# Redesigning a minibinder against a prolyl 4-hydroxylase domain

The binder covered a surface of strands and loops, with aromatic, aliphatic and charged side chains, on a eukaryotic prolyl 4-hydroxylase alpha subunit domain-containing protein. All structures here were computed, and every effect on binding is a prediction drawn from them.

Target sequence: MNEKEERSLSQDEPNCCCNGKENSSPNLPNVHYLHGLFSDDFIQACRDDMLNILGSTSSNNMYAERFFTRSADLAADLLRHLPPELNIRHVLSDMKYISYPAGGYIAPHVDGIRTDEETGIPSTTSFLLYLEDIPEGEGGETEFLRSIDDDEVLLQIVPRAGSILIFPHTTPHRGAGVGLYPKVLLRGDMY

Starting binder, 64 residues: MDPFLQAVADAKDIDEALALVRAKPGSKPIKGSKDPNILWFYYDGESFEALFEDGKIKVFPLDG

Modelled complex:
Amino acid sequence: MNEKEERSLSQDEPNCCCNGKENSSPNLPNVHYLHGLFSDDFIQACRDDMLNILGSTSSNNMYAERFFTRSADLAADLLRHLPPELNIRHVLSDMKYISYPAGGYIAPHVDGIRTDEETGIPSTTSFLLYLEDIPEGEGGETEFLRSIDDDEVLLQIVPRAGSILIFPHTTPHRGAGVGLYPKVLLRGDMY
Amino acid sequence: MDPFLQAVADAKDIDEALALVRAKPGSKPIKGSKDPNILWFYYDGESFEALFEDGKIKVFPLDG
């Protein structure tokens, strides 16, 4: 279902928000927004997996519902889809699906380090795999900021089903308010 | 778990958790929650939720 008709130069693009110059920001060389790496069937399997976690109450709130999972198989599948040029060595098995309803958002923040229980190695890198499209201009963007205290938006990412956003944990960002189209994604940690 | 985050999780209720967050350098509450069982807060640049549920506070990162 990631039907952007063409696989762009995903290996070297720091990001791509549906054909903009997302990688033109000089302050964000390590942000990558990659398209065409995941089949529609892969994305549908993620949606189905999330539905099988119904009833999780941890971190559910009016900004978003969060569905925690631990899957070595999914982590390995994610890793196999990534271009080797990114030098990502491992995807941590602990992940979460996040579903933002209308009015959901997340305030400016940086992400924290997660130590991989299996290897003892600290994570460095966040990913968001979008599971649903949001049309441009309809809210729900992931927005990279100058700092968590300075709302200057350096880069906006419009969610595209099947596209993956990859960025260092230390990169300030927020989730813009969700409108009529729900924002749904899988989030995890890598190194 | 970070000792401060553990202290928030050991609070008796959200009012005590809020007092801890206000007193800790590098921590501050995030406005916007209208649920009396939920406190959002920054700590060292990360966002967290403290959720009072079943007589206990759960603390976890807000990311996404």

Each candidate carried substitutions in the binder and was compared with the incumbent, the best design up to that point.

1. With S33E and S47T, predicted affinity rose. Both serines had only grazed the target. Glu33, in a binder loop, now hydrogen-bonded to target Tyr105, while Thr47, on the second strand, packed against target His109 and hydrogen-bonded to the backbone of Val110. These gains probably outweighed the hydrogen bonds lost by binder Gly45 and Glu46. This candidate became the incumbent.

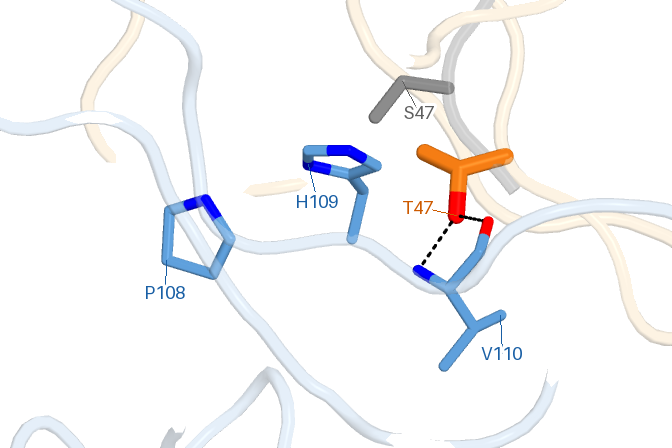
S47T beside target Pro108, His109 and Val110, with the old side chain gray, the new one orange and target residues blue. Here and below, any dashes link polar atoms that lie close in one sampled model; the text follows the consensus of the predictions, so the two can differ.

2. D35Q and F60R made predicted affinity fall sharply, and the binder could not be placed reliably. In the incumbent, loop residue Asp35 brushed target Met62, and Phe60, on the third strand, rested against target Ser59. Losing a charge at one site or adding one at the other could have been responsible.

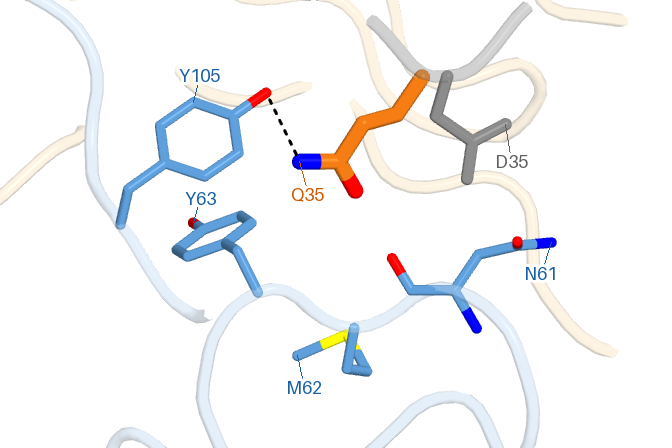
D35Q near target Met62, Tyr63 and Tyr105.

3. The combination of E33Q, F60Y and L62K also brought a steep predicted fall, with no dependable binding arrangement. It altered the binder's contacts with target Tyr105 and Ser59 and replaced Leu62, a loop residue packed against target Ile106 and His109. A charged lysine plausibly suited that partly nonpolar site poorly.

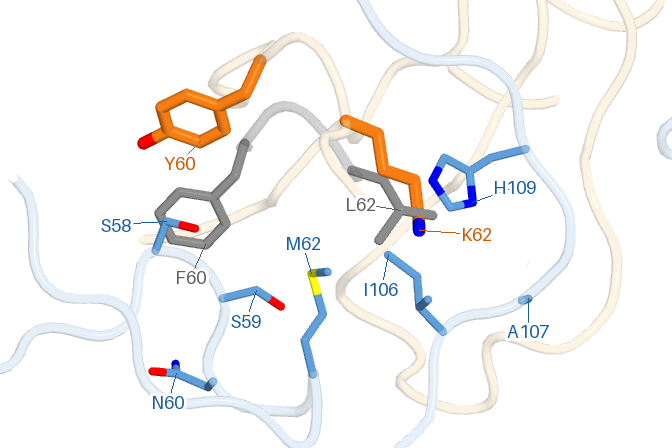
L62K and F60Y with target Ser59, Ile106 and His109.

4. After E33N and F60M, predicted affinity fell. The shorter, neutral Asn33 lost the hydrogen bond to target Tyr105, and Met60 found no lasting partner. Binder Glu46 also lost its salt bridge to target Arg114, so several losses may have contributed.

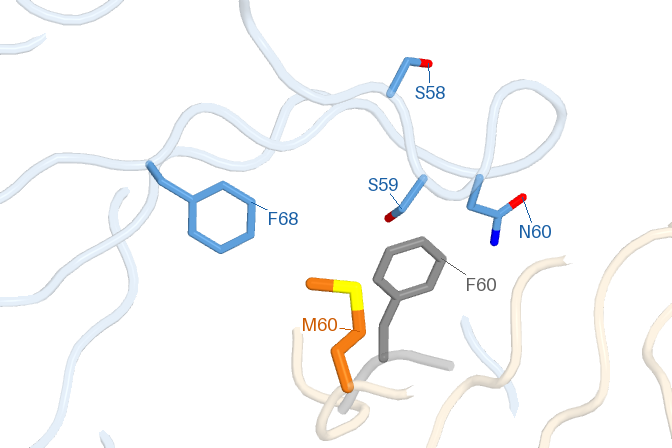
F60M near target Ser59 and Phe68.

5. Predicted affinity dropped heavily with E33W, L51K and F60H. Trp33 and His60 kept no consistent hold on the target, giving up the contacts with its Tyr105 and Ser59. Lys51, on the second strand, merely skimmed target Asn61, as leucine had skimmed Asn60, and so offered little in return.

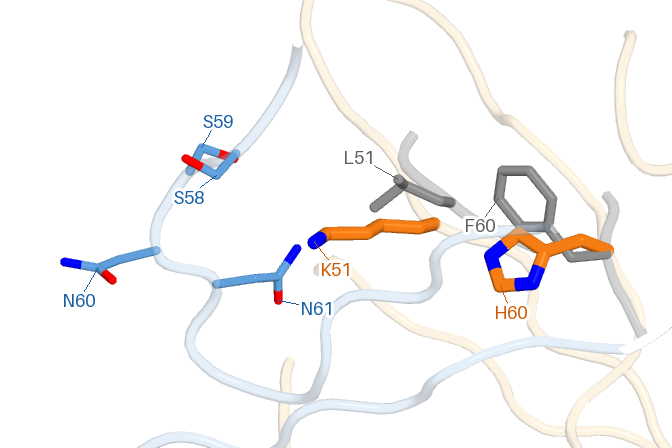
F60H and L51K beside target Ser59, Asn60 and Asn61.

6. D35N, Y42G and E46L produced a large fall in predicted affinity and left the binder's placement uncertain. Tyr42, on the first strand, had packed against target Val110 and Ile148, while Glu46, on the second, had paired with target Arg114. Glycine removed the ring and leucine the charge, either of which could have been costly.

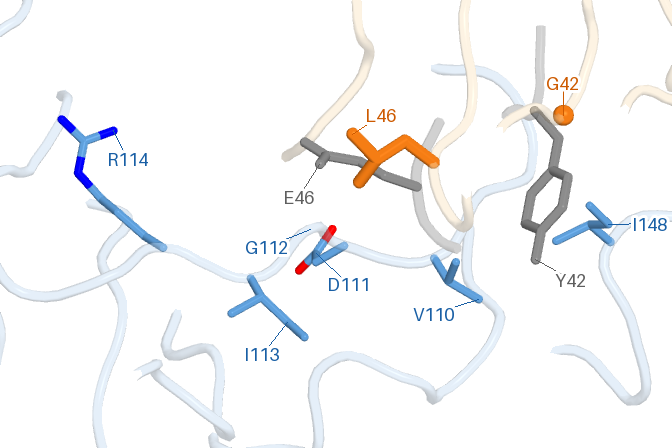
E46L and Y42G with target Val110, Arg114 and Ile148.

7. For G45A, E49P and F60W, predicted affinity fell far, again without a trustworthy model of the complex. Binder Gly45 had lain close to target Val110 and Asp111, and Glu49 against target Asn61. Proline lacks a backbone amide hydrogen and may have disrupted the second strand, although alanine or the bulky tryptophan could also have interfered.

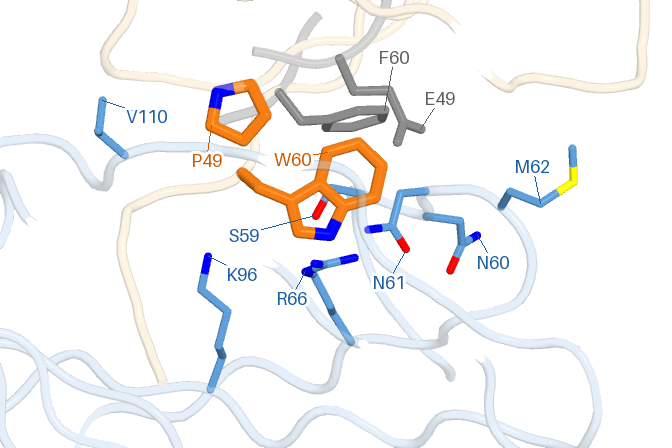
F60W and E49P, laid onto the earlier design's pose, near target Ser59, Asn61 and Arg66.

8. K34E, F52L and F60M raised predicted affinity. Neither Glu34 nor Leu52 touched the target steadily, and Met60 traded packing on target Ser59 for a glancing contact with Phe68. Binder Glu33 gained a backbone hydrogen bond to target Tyr105, but the contacts did not clearly explain the improvement. F60M had also appeared in candidate 4, so its accompanying substitutions evidently mattered. This design took over as incumbent.

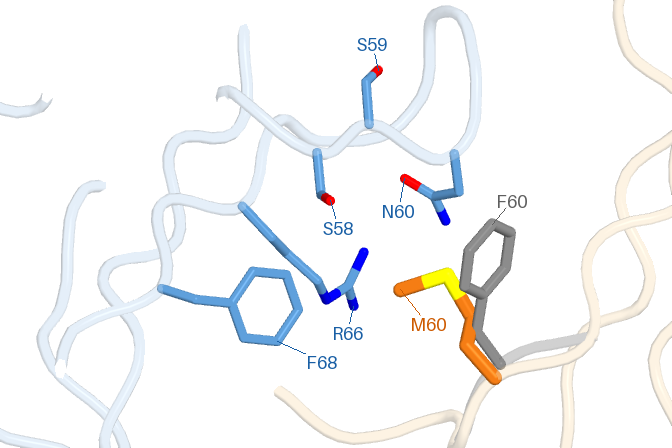
F60M with target Ser59, Arg66 and Phe68.

9. A rise in predicted affinity followed W40V, L51F and K58R. On the first strand, Val40 kept tryptophan's contact with target Ala107 but relinquished Tyr63 and Tyr105. Phe51 lay against target Ser59 and Asn60, whereas leucine had met Asn61, and Arg58, on the third strand, now hydrogen-bonded to target Ser59. Better contact with this polar loop may have offset the smaller residue at 40. All three substitutions were carried forward.

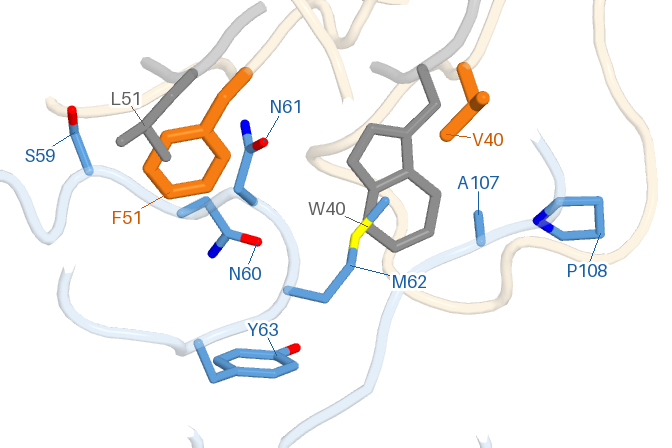
W40V and L51F with target Ser59, Asn60, Tyr63 and Ala107.

10. With I30T and T47L, predicted affinity fell. The more polar Thr30 lost isoleucine's loop contact with target Ile148. Leu47 packed against target Ile106, Ala107 and His109 but lost threonine's hydrogen bonds to Val110. The binder shifted, breaking its Lys28 salt bridge to target Asp149 and its Glu33 bond to Tyr105. New contacts elsewhere apparently did not compensate.

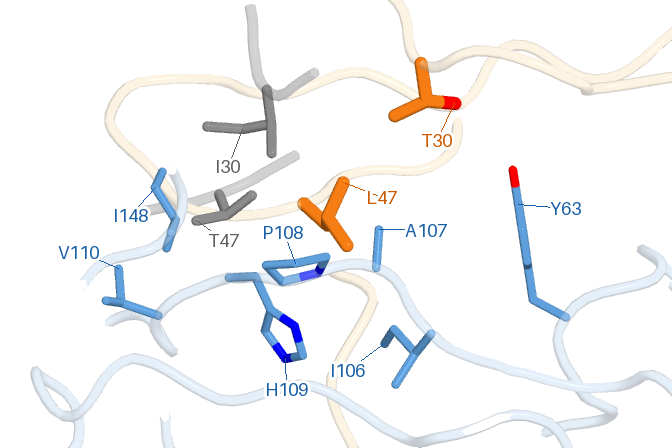
T47L and I30T with target His109, Val110 and Ile148.

11. D35L, F51K and P61Y sent predicted affinity steeply down. Leu35 exchanged a hydrogen bond to target Tyr63 for packing on Met62, and Lys51 lost phenylalanine's close fit against target Ser59 and Asn60. Tyr61, on the third strand, leaned on target Arg114, whose salt bridge to binder Glu46 disappeared. Any of these losses might have contributed.

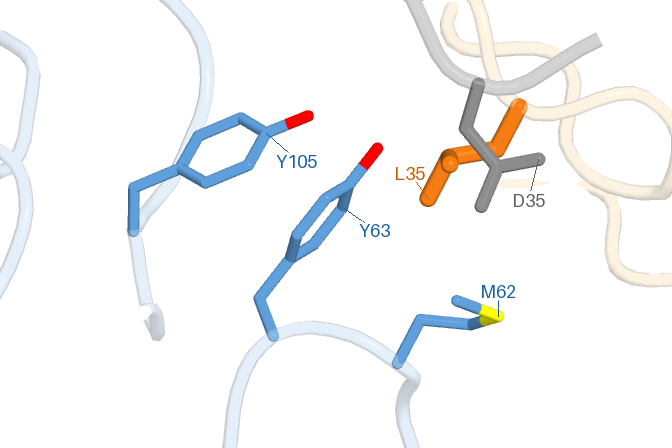
D35L beside target Met62, Tyr63 and Tyr105.

12. Predicted affinity fell markedly with I30V, E46L and E53P. Val30 still reached target Ile148, but Leu46 could not pair with target Arg114 and hardly met Gly112. Binder Tyr42 also slipped off target Val110. Position 53 had made little contact, so any harm from proline more likely came through distorting the second strand.

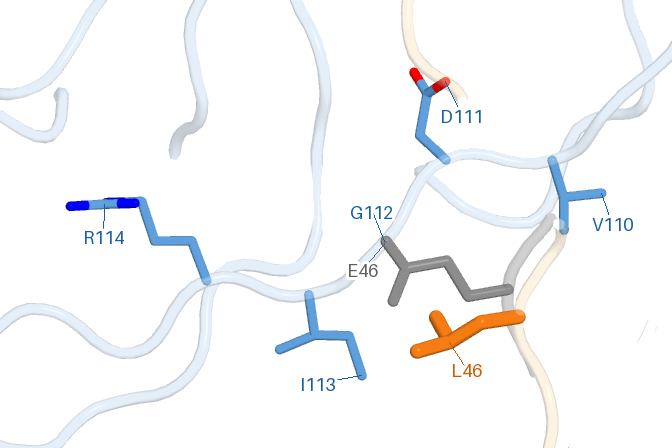
E46L near target Asp111, Gly112 and Arg114.

13. Under E49S, R58K and D63E, predicted affinity rose. Ser49 and the restored Lys58 gave up hydrogen bonds to target Asn61 and Ser59, respectively. Glu63, in the terminal loop, kept aspartate's salt bridge to target Lys96 and added bridges to Arg114 and Arg187, despite lying near the like-charged Asp189. Binder Gly64 gained a backbone hydrogen bond to target His109. Glutamate's longer reach into this basic cluster was the likeliest benefit, and the candidate became the incumbent.

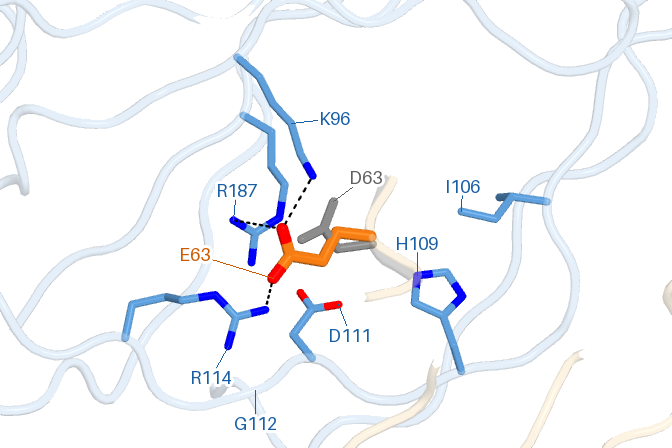
D63E with target Lys96, Arg114 and Arg187.

14. F51K, P61T and G64V caused a large predicted fall, with no convincing placement on the target. Binder Phe51 had packed against target Ser59, and Pro61 against Arg114. The terminal Gly64 had hydrogen-bonded through its backbone to target Tyr100 and His109, where a branched valine may not have fitted.

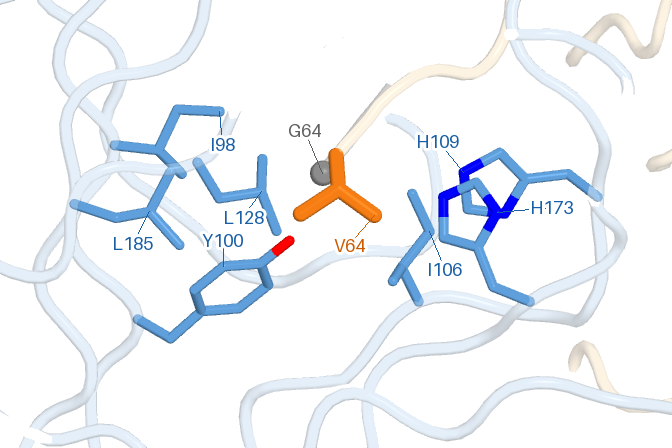
G64V among target Tyr100, His109 and Leu128.

15. With E46A and T47W, predicted affinity fell severely, and the binding arrangement was unresolved. Alanine removed the charge that paired with target Arg114. Tryptophan replaced a small hydroxyl-bearing residue held against target His109 and Val110, and may have crowded that loop.

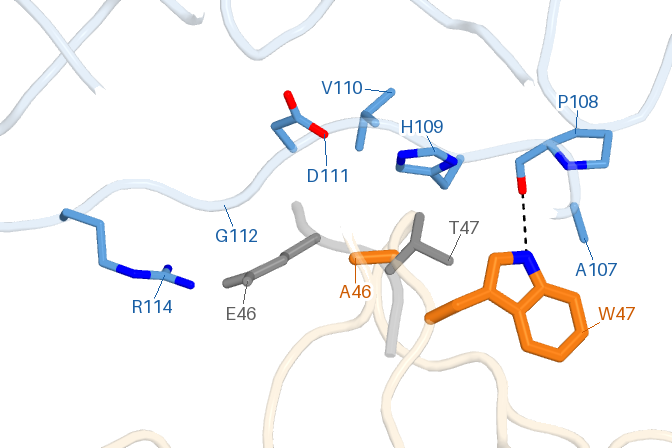
T47W and E46A with target His109, Val110 and Arg114.

Candidate 13 was the best overall, with a confidently modelled interface and predicted affinity far above the starting binder's. It retained S33E, K34E, W40V, S47T, E49S, L51F, F52L, F60M and D63E.

Final binder: MDPFLQAVADAKDIDEALALVRAKPGSKPIKGEEDPNILVFYYDGETFSAFLEDGKIKVMPLEG

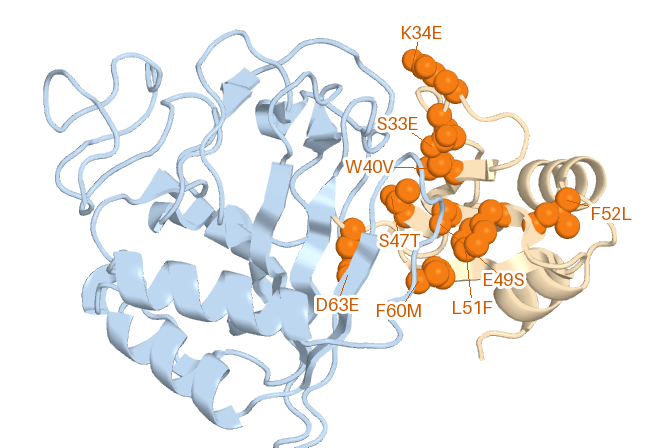
The final complex, with the target pale blue, the binder pale orange and side chains that differ from the start as orange spheres.

Because substitutions always came in groups, individual preferences remained inferences. The predictions favored acidic binder residues facing the target's basic cluster: Glu63 against Lys96, Arg114 and Arg187, and Glu46 against Arg114. They favored a small hydrogen-bonding threonine at binder position 47 beside target His109 and Val110, glutamate at 33 for target Tyr105, and aspartate at 35 near target Tyr63.

The favored design also set nonpolar binder surfaces against the target: Ile30 and Tyr42 on Ile148, Leu62 on Ile106 and His109, and Phe51 on Ser59. Its Lys28 paired with target Asp149, and its Gly64 backbone bonded to target Tyr100 and His109. Smaller residues were tolerated at binder positions 40 and 49. The predictions weighed against removing the charge at 33, 35 or 46, enlarging 47 or 64, placing lysine at 51 or 62, and putting proline into the second strand.